Our starting design is a 65-residue minibinder against a bacterial type II toxin-antitoxin system toxin of the RelE/ParE family.

Target: MQRVDIDVNFGHALNHFYTTPSGQCPVKDYLTSLPDKDRQKVAWVLTLIRDFQIVPKEYFKKLQSTEGIWEVRSSHGGNAVRLLGFMHEGNLVVLTNGFSKKSQKTPAQEIALAEQRKKDYEKRQEKG

Starting binder: EDYASERDFRIFQRFFDEQMKKLGISEAARKDLLREFEIGWRGSPDSPAVFKRARRSIAAVAAAR

Predicted starting complex, target first:
């Protein structure tokens, strides 16, 4: 079974971010659209998640009533950023999509997308 | 370059105090450990080493009981 490591450095994170069958990376695209300080704060939060088995739930928590979706939570200057993902093979976080709490997208739509991408990722890993 | 904020410090301060209470660490020892965490945070904000050191100190005090 293939492992996917999460890396807190955006430049090294393509193997830890979900990619579409066409090779696009939605989380990288979203993070690139953020102001520099917001993006840097997300990287800092990802470092905490990478380096600690338990972090405050203000940064990372499992969403109840979902098919194994976790939420990374970051905020800077009143801007609330959320990344959705899932745990792969115990301790690897695979991030599938991101959104701002102020966006027009609803949390339910983003969760459904994350669950769809989790299934796609797991199916492609089985083909390996 | 200062990604961590005063809010993050308070989040971790509360988080560590809650963990120490669950471990039965006395109020006096918790106060000392939180002071050491604050000193480390002020000297090296954004450093994962500060959090690792705080966690190790808490575990050591809990094991000594």
């Amino acid at each position: 079974m293939q492992r996917v490591d999460i890396d807190v450095n955006f430049g090294h994170a393509l193997n830890h971010f979900y990619t579409t069958p066409s090779g696009q990376c939605p989380v990288k695209d979203y993070l690139t659209s953020l102001p520099d300080k917001d993006r840097q704060k997300v990287a800092w939060v990802l470092t905490l998640i990478r380096d600690f088995q338990i972090v405050p739930k203000e940064y990372f928590k499992k969403l109840q009533s979902t098919e194994g979706i976790w939420e990374v939570r970051s905020s800077h200057g009143g801007n609330a950023v959320r990344l959705l993902g899932f745990m792969h093979e115990g301790n690897l976080v695979v991030l599938t999509n991101g959104f701002s709490k102020k966006s027009q997208k609803t949390p339910a739509q983003e969760i459904a997308l994350a669950e769809q991408r989790k299934k796609d990722y797991e199916k492609r890993q089985e083909k390996g | 370059e200062d990604y961590a904020s005063e809010r993050d410090f308070r989040i971790f301060q509360r988080f560590f105090d809650e963990q120490m209470k669950k471990l039965g660490i006395s109020e006096a020892a918790r106060k000392d450990l939180l002071r050491e965490f604050e000193i480390g945070w002020r000297g090296s904000p954004d450093s994962p080493a500060v959090f690792k050191r705080a966690r190790r100190s808490i575990a050591a005090v809990a094991a000594a009981r």

The binder's loop residues Y3 and A4 rest on target W44. Along its first helix, D8 pairs with target K41, while I11, F12 and F15 surround target P56. From its third helix, F51 reaches target W44, L48 and F52. All structures and binding outcomes here are predictions from modeled complexes, not measurements. Each mutant is built from and compared with the current lead, initially this binder.

Binder S5 has no lasting contact, and F15 lies against target I54, V55 and P56. How would you describe the impact of S5T with F15Y on binding?

Result: Negligible, by prediction. T5 grazes target K41, and Y15 keeps the packing while hydrogen bonding to the target's I54 backbone. That bond may only repay the cost of taking a hydroxyl out of water.

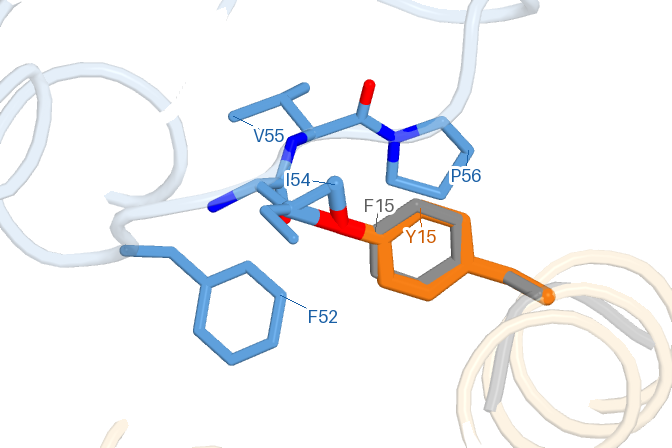
F15Y, with the old side chain gray, the new one orange, and target F52, I54, V55 and P56 blue. The close-ups each come from a single predicted structure, whose polar contacts are dashed; the discussion ignores those that don't recur across predictions.

Binder E1 brushes target K37. D8 forms a salt bridge with target K41, touches W44 and hydrogen bonds to Y59. True or false: the mutant with E1L and D8G binds about as well as the current lead?

Result: False; predicted binding is far worse. No reliable pose emerges. Glycine lacks aspartate's carboxylate and can loosen a helix, either of which could contribute.

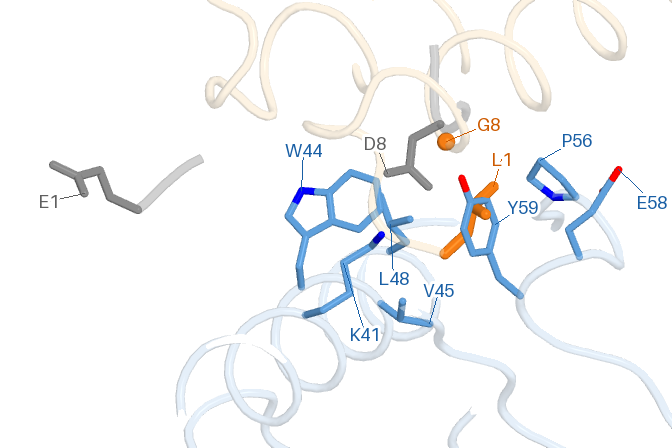
D8G and E1L overlaid on the earlier pose, with target residues including K41, W44 and Y59.

D8L puts a hydrocarbon at that same salt bridge, and R55A shortens a third-helix residue that skims target F52 and Q53. Do they reduce affinity?

Result: Yes, predicted affinity falls sharply. The binder's placement is uncertain, but leucine suits helices, so missing polar contacts seem likelier than a loosened helix.

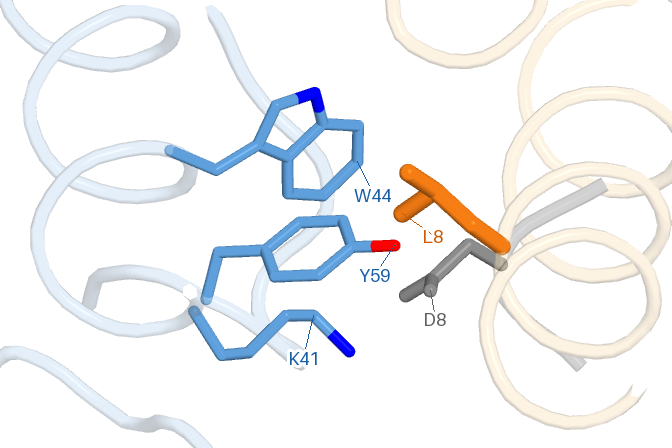
D8L overlaid on the earlier pose, with target K41, W44 and Y59.

In the first helix, R7 grazes target S75, and F15 covers the target loop from I54 to P56. Do R7H and F15M hurt or help?

Result: They hurt predicted binding badly. H7 has no stable partner. The binder shifts, M15 touches target F52 and P56, and F12 also reaches F52. Flexible methionine may cover the loop less well than a ring.

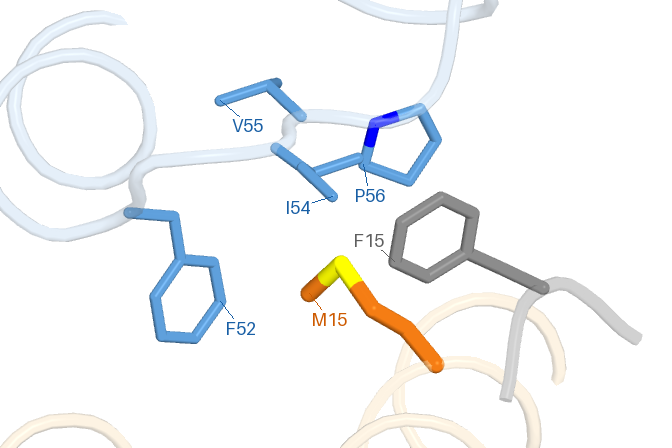
F15M with target F52, I54, V55 and P56.

Binder loop residue D46 lightly touches target W44, as R55 does target F52 and Q53. What impact do you expect from D46L with R55L?

Result: Negligible, the prediction says. L46 packs against target W44 and adds a backbone hydrogen bond, while L55 meets target V8 and F52. As the pose shifts, binder F12 and P48 gain contacts but F51 leaves W44, so gains and losses may cancel.

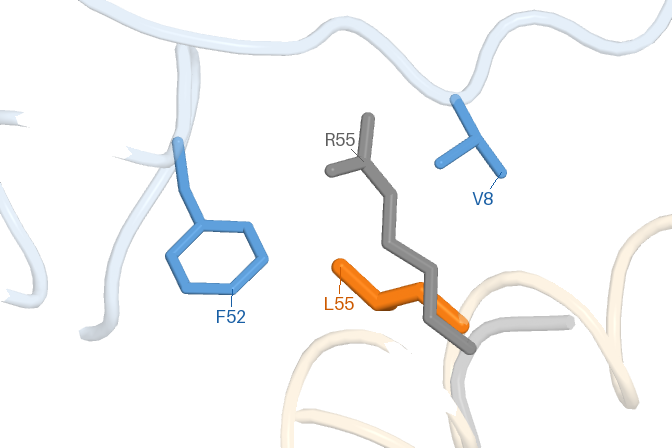
R55L with target V8 and F52, the old binder overlaid on the new pose.

Return to binder D8, bonded to target K41 and Y59, and R55, at the edge of target F52. True or false: D8G with R55W leaves binding about equal?

Result: False; it is predicted to be worse. G8 only grazes target Y59, W55 leans on target F52, and the shifted binder loses packing at A4, I11 and F51. The drop is smaller than with E1L and D8G, perhaps because W55 partly compensates.

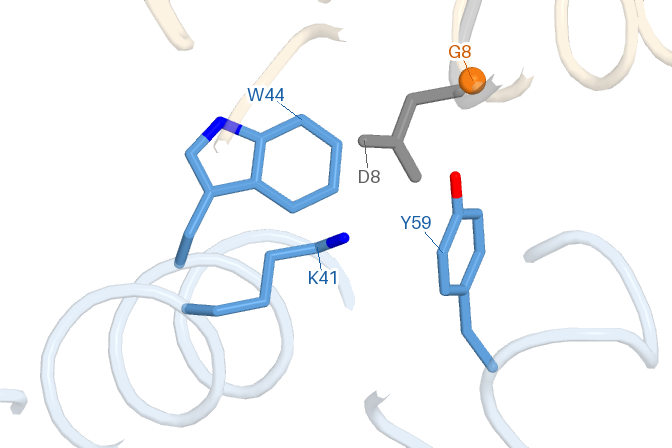
D8G with target K41, W44 and Y59.

D8Q offers target K41 a neutral amide in place of a charge, and F15T removes the ring from target I54, V55 and P56. Does affinity fall?

Result: Yes, steeply, in the prediction. With no trustworthy pose, we can only suspect the lost charge, the smaller side chain, or both.

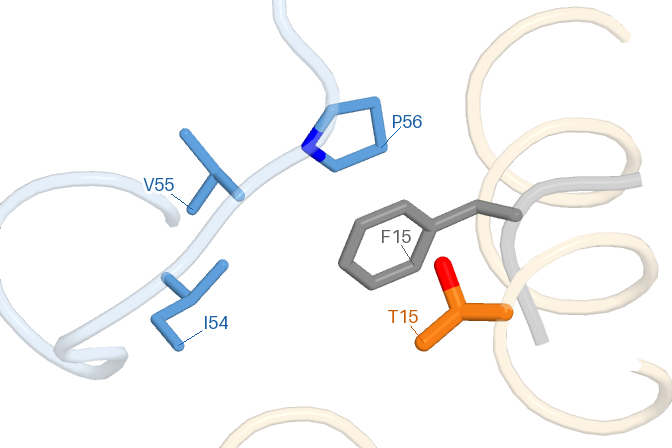
F15T overlaid on the earlier pose, with target I54, V55 and P56.

Binder F12 sits among target L48, P56 and Y59, and F51 against target W44, L48 and F52. Do F12W and F51L hurt or help?

Result: They help predicted binding greatly, and this mutant becomes the current lead. W12 keeps the old contacts, adds target F52 and V55, and hydrogen bonds to Y59. L51 releases target W44, which binder S47 and P48 now engage. The larger indole probably fills the site better, and smaller leucine may let the third helix settle.

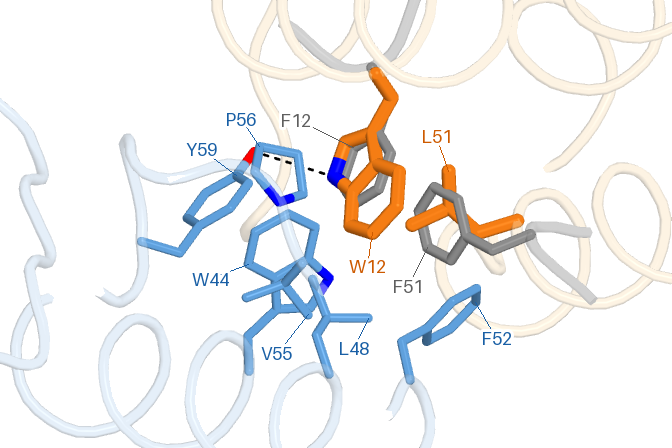
F12W and F51L with target W44, L48, F52, V55, P56 and Y59.

Binder D2 skims target K37, while W12 spans the patch from target L48 to Y59. What is the impact of D2E with W12F?

Result: Strongly negative, as modeled. E2 has no lasting contact. F12 touches target W44 but gives up F52, V55 and the Y59 hydrogen bond, and binder Y3 and A4 lose contacts too. Since D2E is conservative and peripheral, losing tryptophan is the likelier cause.

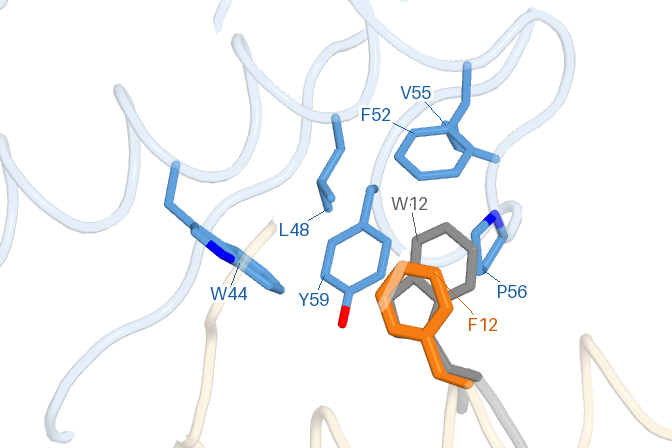
W12F with target W44, L48, F52, V55, P56 and Y59.

Binder Y3 lies on target Q40, K41 and W44, hydrogen bonding to the first two. R55 now touches target F52 and bonds to the D51 backbone. True or false: Y3I with R55M binds about as well as the current lead?

Result: True, by prediction, so the lead stays. The pose shifts and those hydrogen bonds disappear, yet I3 and M55 preserve the packing, which may matter more here.

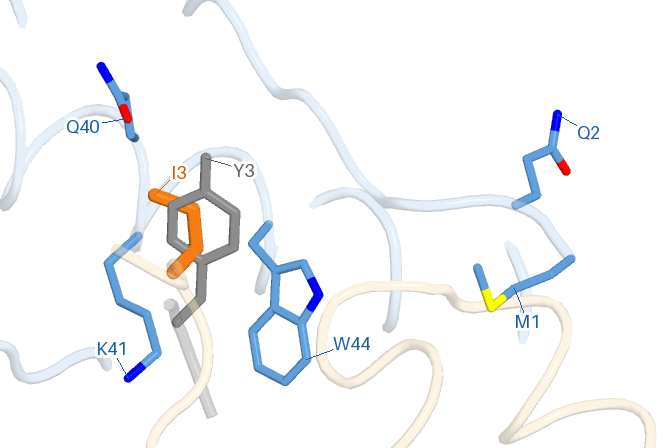
Y3I with target residues including Q40, K41 and W44.

Binder D8 holds target K41 and Y59, and one turn along, I11 contacts target P56, E58 and Y59. Do D8V and I11M reduce affinity?

Result: Yes, a large loss is predicted, with no dependable pose. Valine cannot replace the salt bridge, though methionine may share the blame.

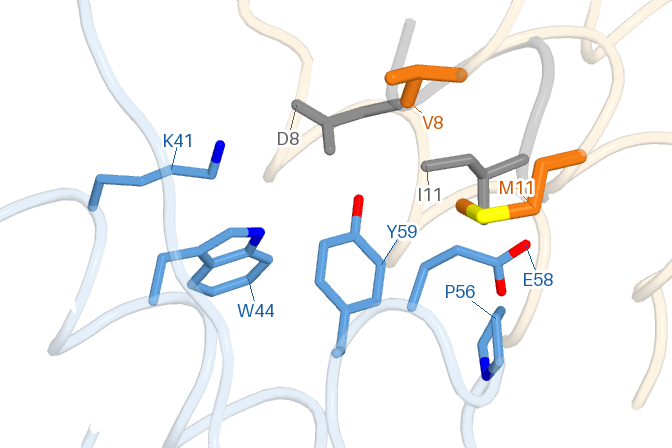
D8V and I11M with target K41, W44, P56, E58 and Y59.

Consider two binder rings, Y3 beside target Q40, K41 and W44, and W12 among target L48, P56 and Y59. Do Y3G and W12P hurt or help?

Result: They hurt severely in the model, which cannot place the binder with confidence. Both rings are gone, and proline probably disrupts the first helix.

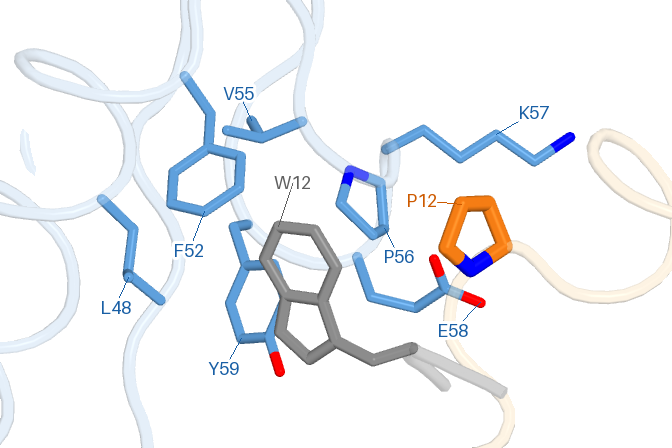
W12P overlaid on the earlier pose, with target residues including L48, F52, P56 and Y59.

Binder Y3 touches target Q40, K41 and W44, while third-helix K52 meets target F52 and forms a salt bridge with D51. How would you rate Y3L with K52N?

Result: Negative for predicted binding. L3 keeps Q40 and K41 but loses W44, and N52 retains only F52. Since isoleucine is tolerated at position 3, the lost W44 packing or salt bridge seems more relevant than aromaticity.

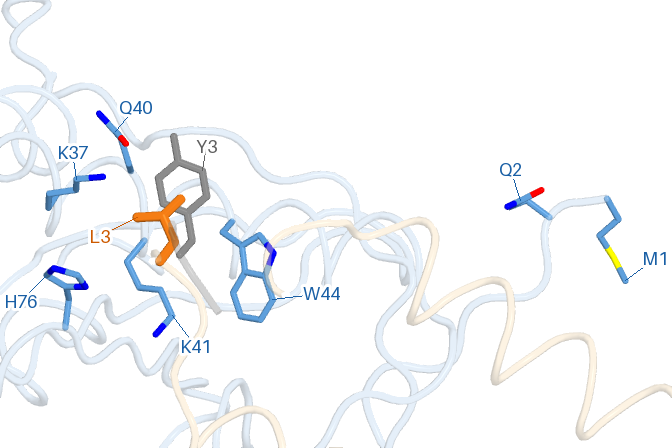
Y3L with target residues including Q40, K41 and W44.

Binder R7 now brushes target E58, and L51 rests on target L48 and F52. True or false: R7V with L51F matches the current lead?

Result: False; computed binding is worse. V7 makes no stable contact. F51 regains target W44, but binder S47 and R55 lose their hydrogen bonds to the target, suggesting that the ring crowds the third helix's fit.

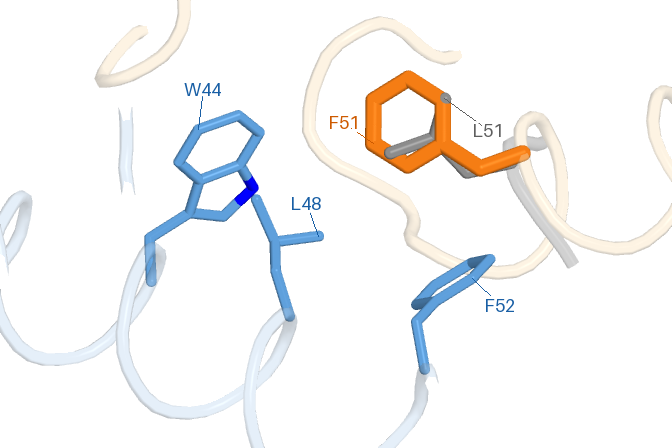
L51F with target W44, L48 and F52.

Binder D2 grazes target K37, and P48, early in the third helix, touches target W44. Do D2L and P48I reduce affinity?

Result: No, they raise predicted affinity, and both pass into the current lead. L2 has no steady partner, whereas I48 covers target W44, T47 and L48. That broader hydrophobic contact plausibly explains the gain, even though binder L51 loses target L48.

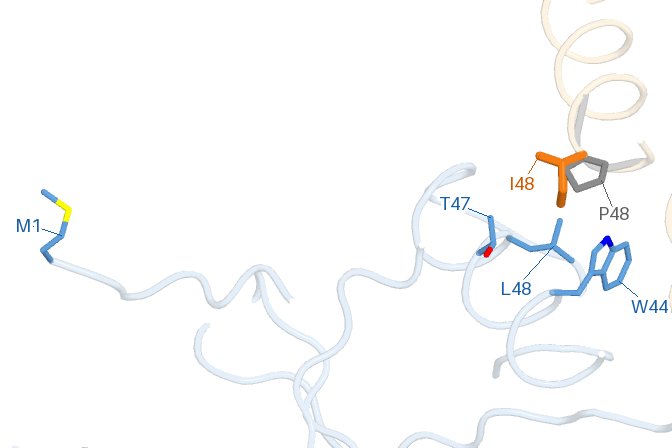
P48I with target M1, W44, T47 and L48.

Neither Q13 in the binder's first helix nor R56 in its third keeps contact with the target. Do Q13E and R56E hurt or help?

Result: Neither, by prediction, and the lead stands. Both glutamates also stay off the interface, presumably why their charge matters little.

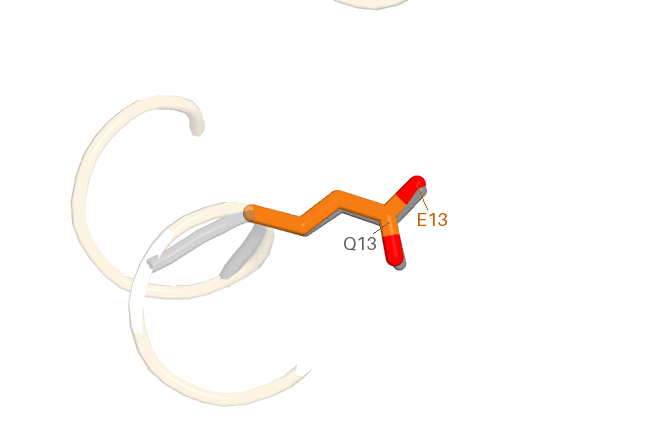
Q13E, with no target residue near enough to draw.

The best design overall carries D2L, F12W, P48I and F51L. It is predicted to bind far better than the start, with a confidently modeled interface.

Final binder: ELYASERDFRIWQRFFDEQMKKLGISEAARKDLLREFEIGWRGSPDSIAVLKRARRSIAAVAAAR

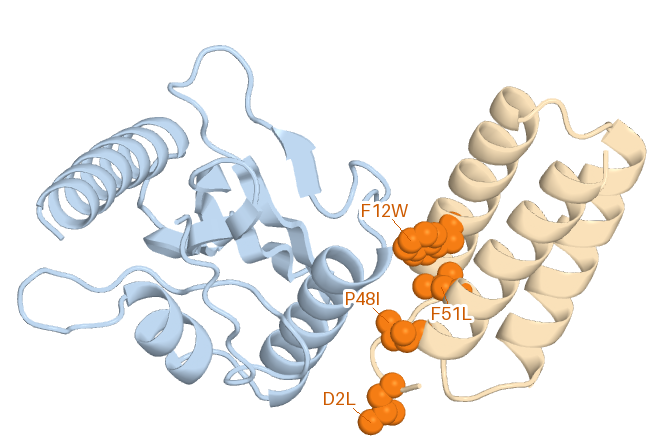
The final complex, with the target pale blue, the binder pale orange and side chains that differ from the start as orange spheres.

So what does this target want? Because mutations come in pairs, individual roles remain inferences. On the binder's first helix, the predictions favor aspartate at 8 for target K41 and Y59, tryptophan at 12 for the patch around target L48 and Y59, and an aromatic ring at 15 over target I54 to P56. Binder I11 packs alongside, and R14 pairs with target E58.

On the third helix, they favor isoleucine at 48 against target W44, T47 and L48, leucine at 51 against target F52, and lysine at 52 opposite target D51. Binder position 3 seems to need enough bulk to reach target W44, while 13, 55 and 56 are more forgiving. The predictions argue against replacing D8, shrinking W12, removing the ring at 15, or restoring phenylalanine at 51 once W12 is present.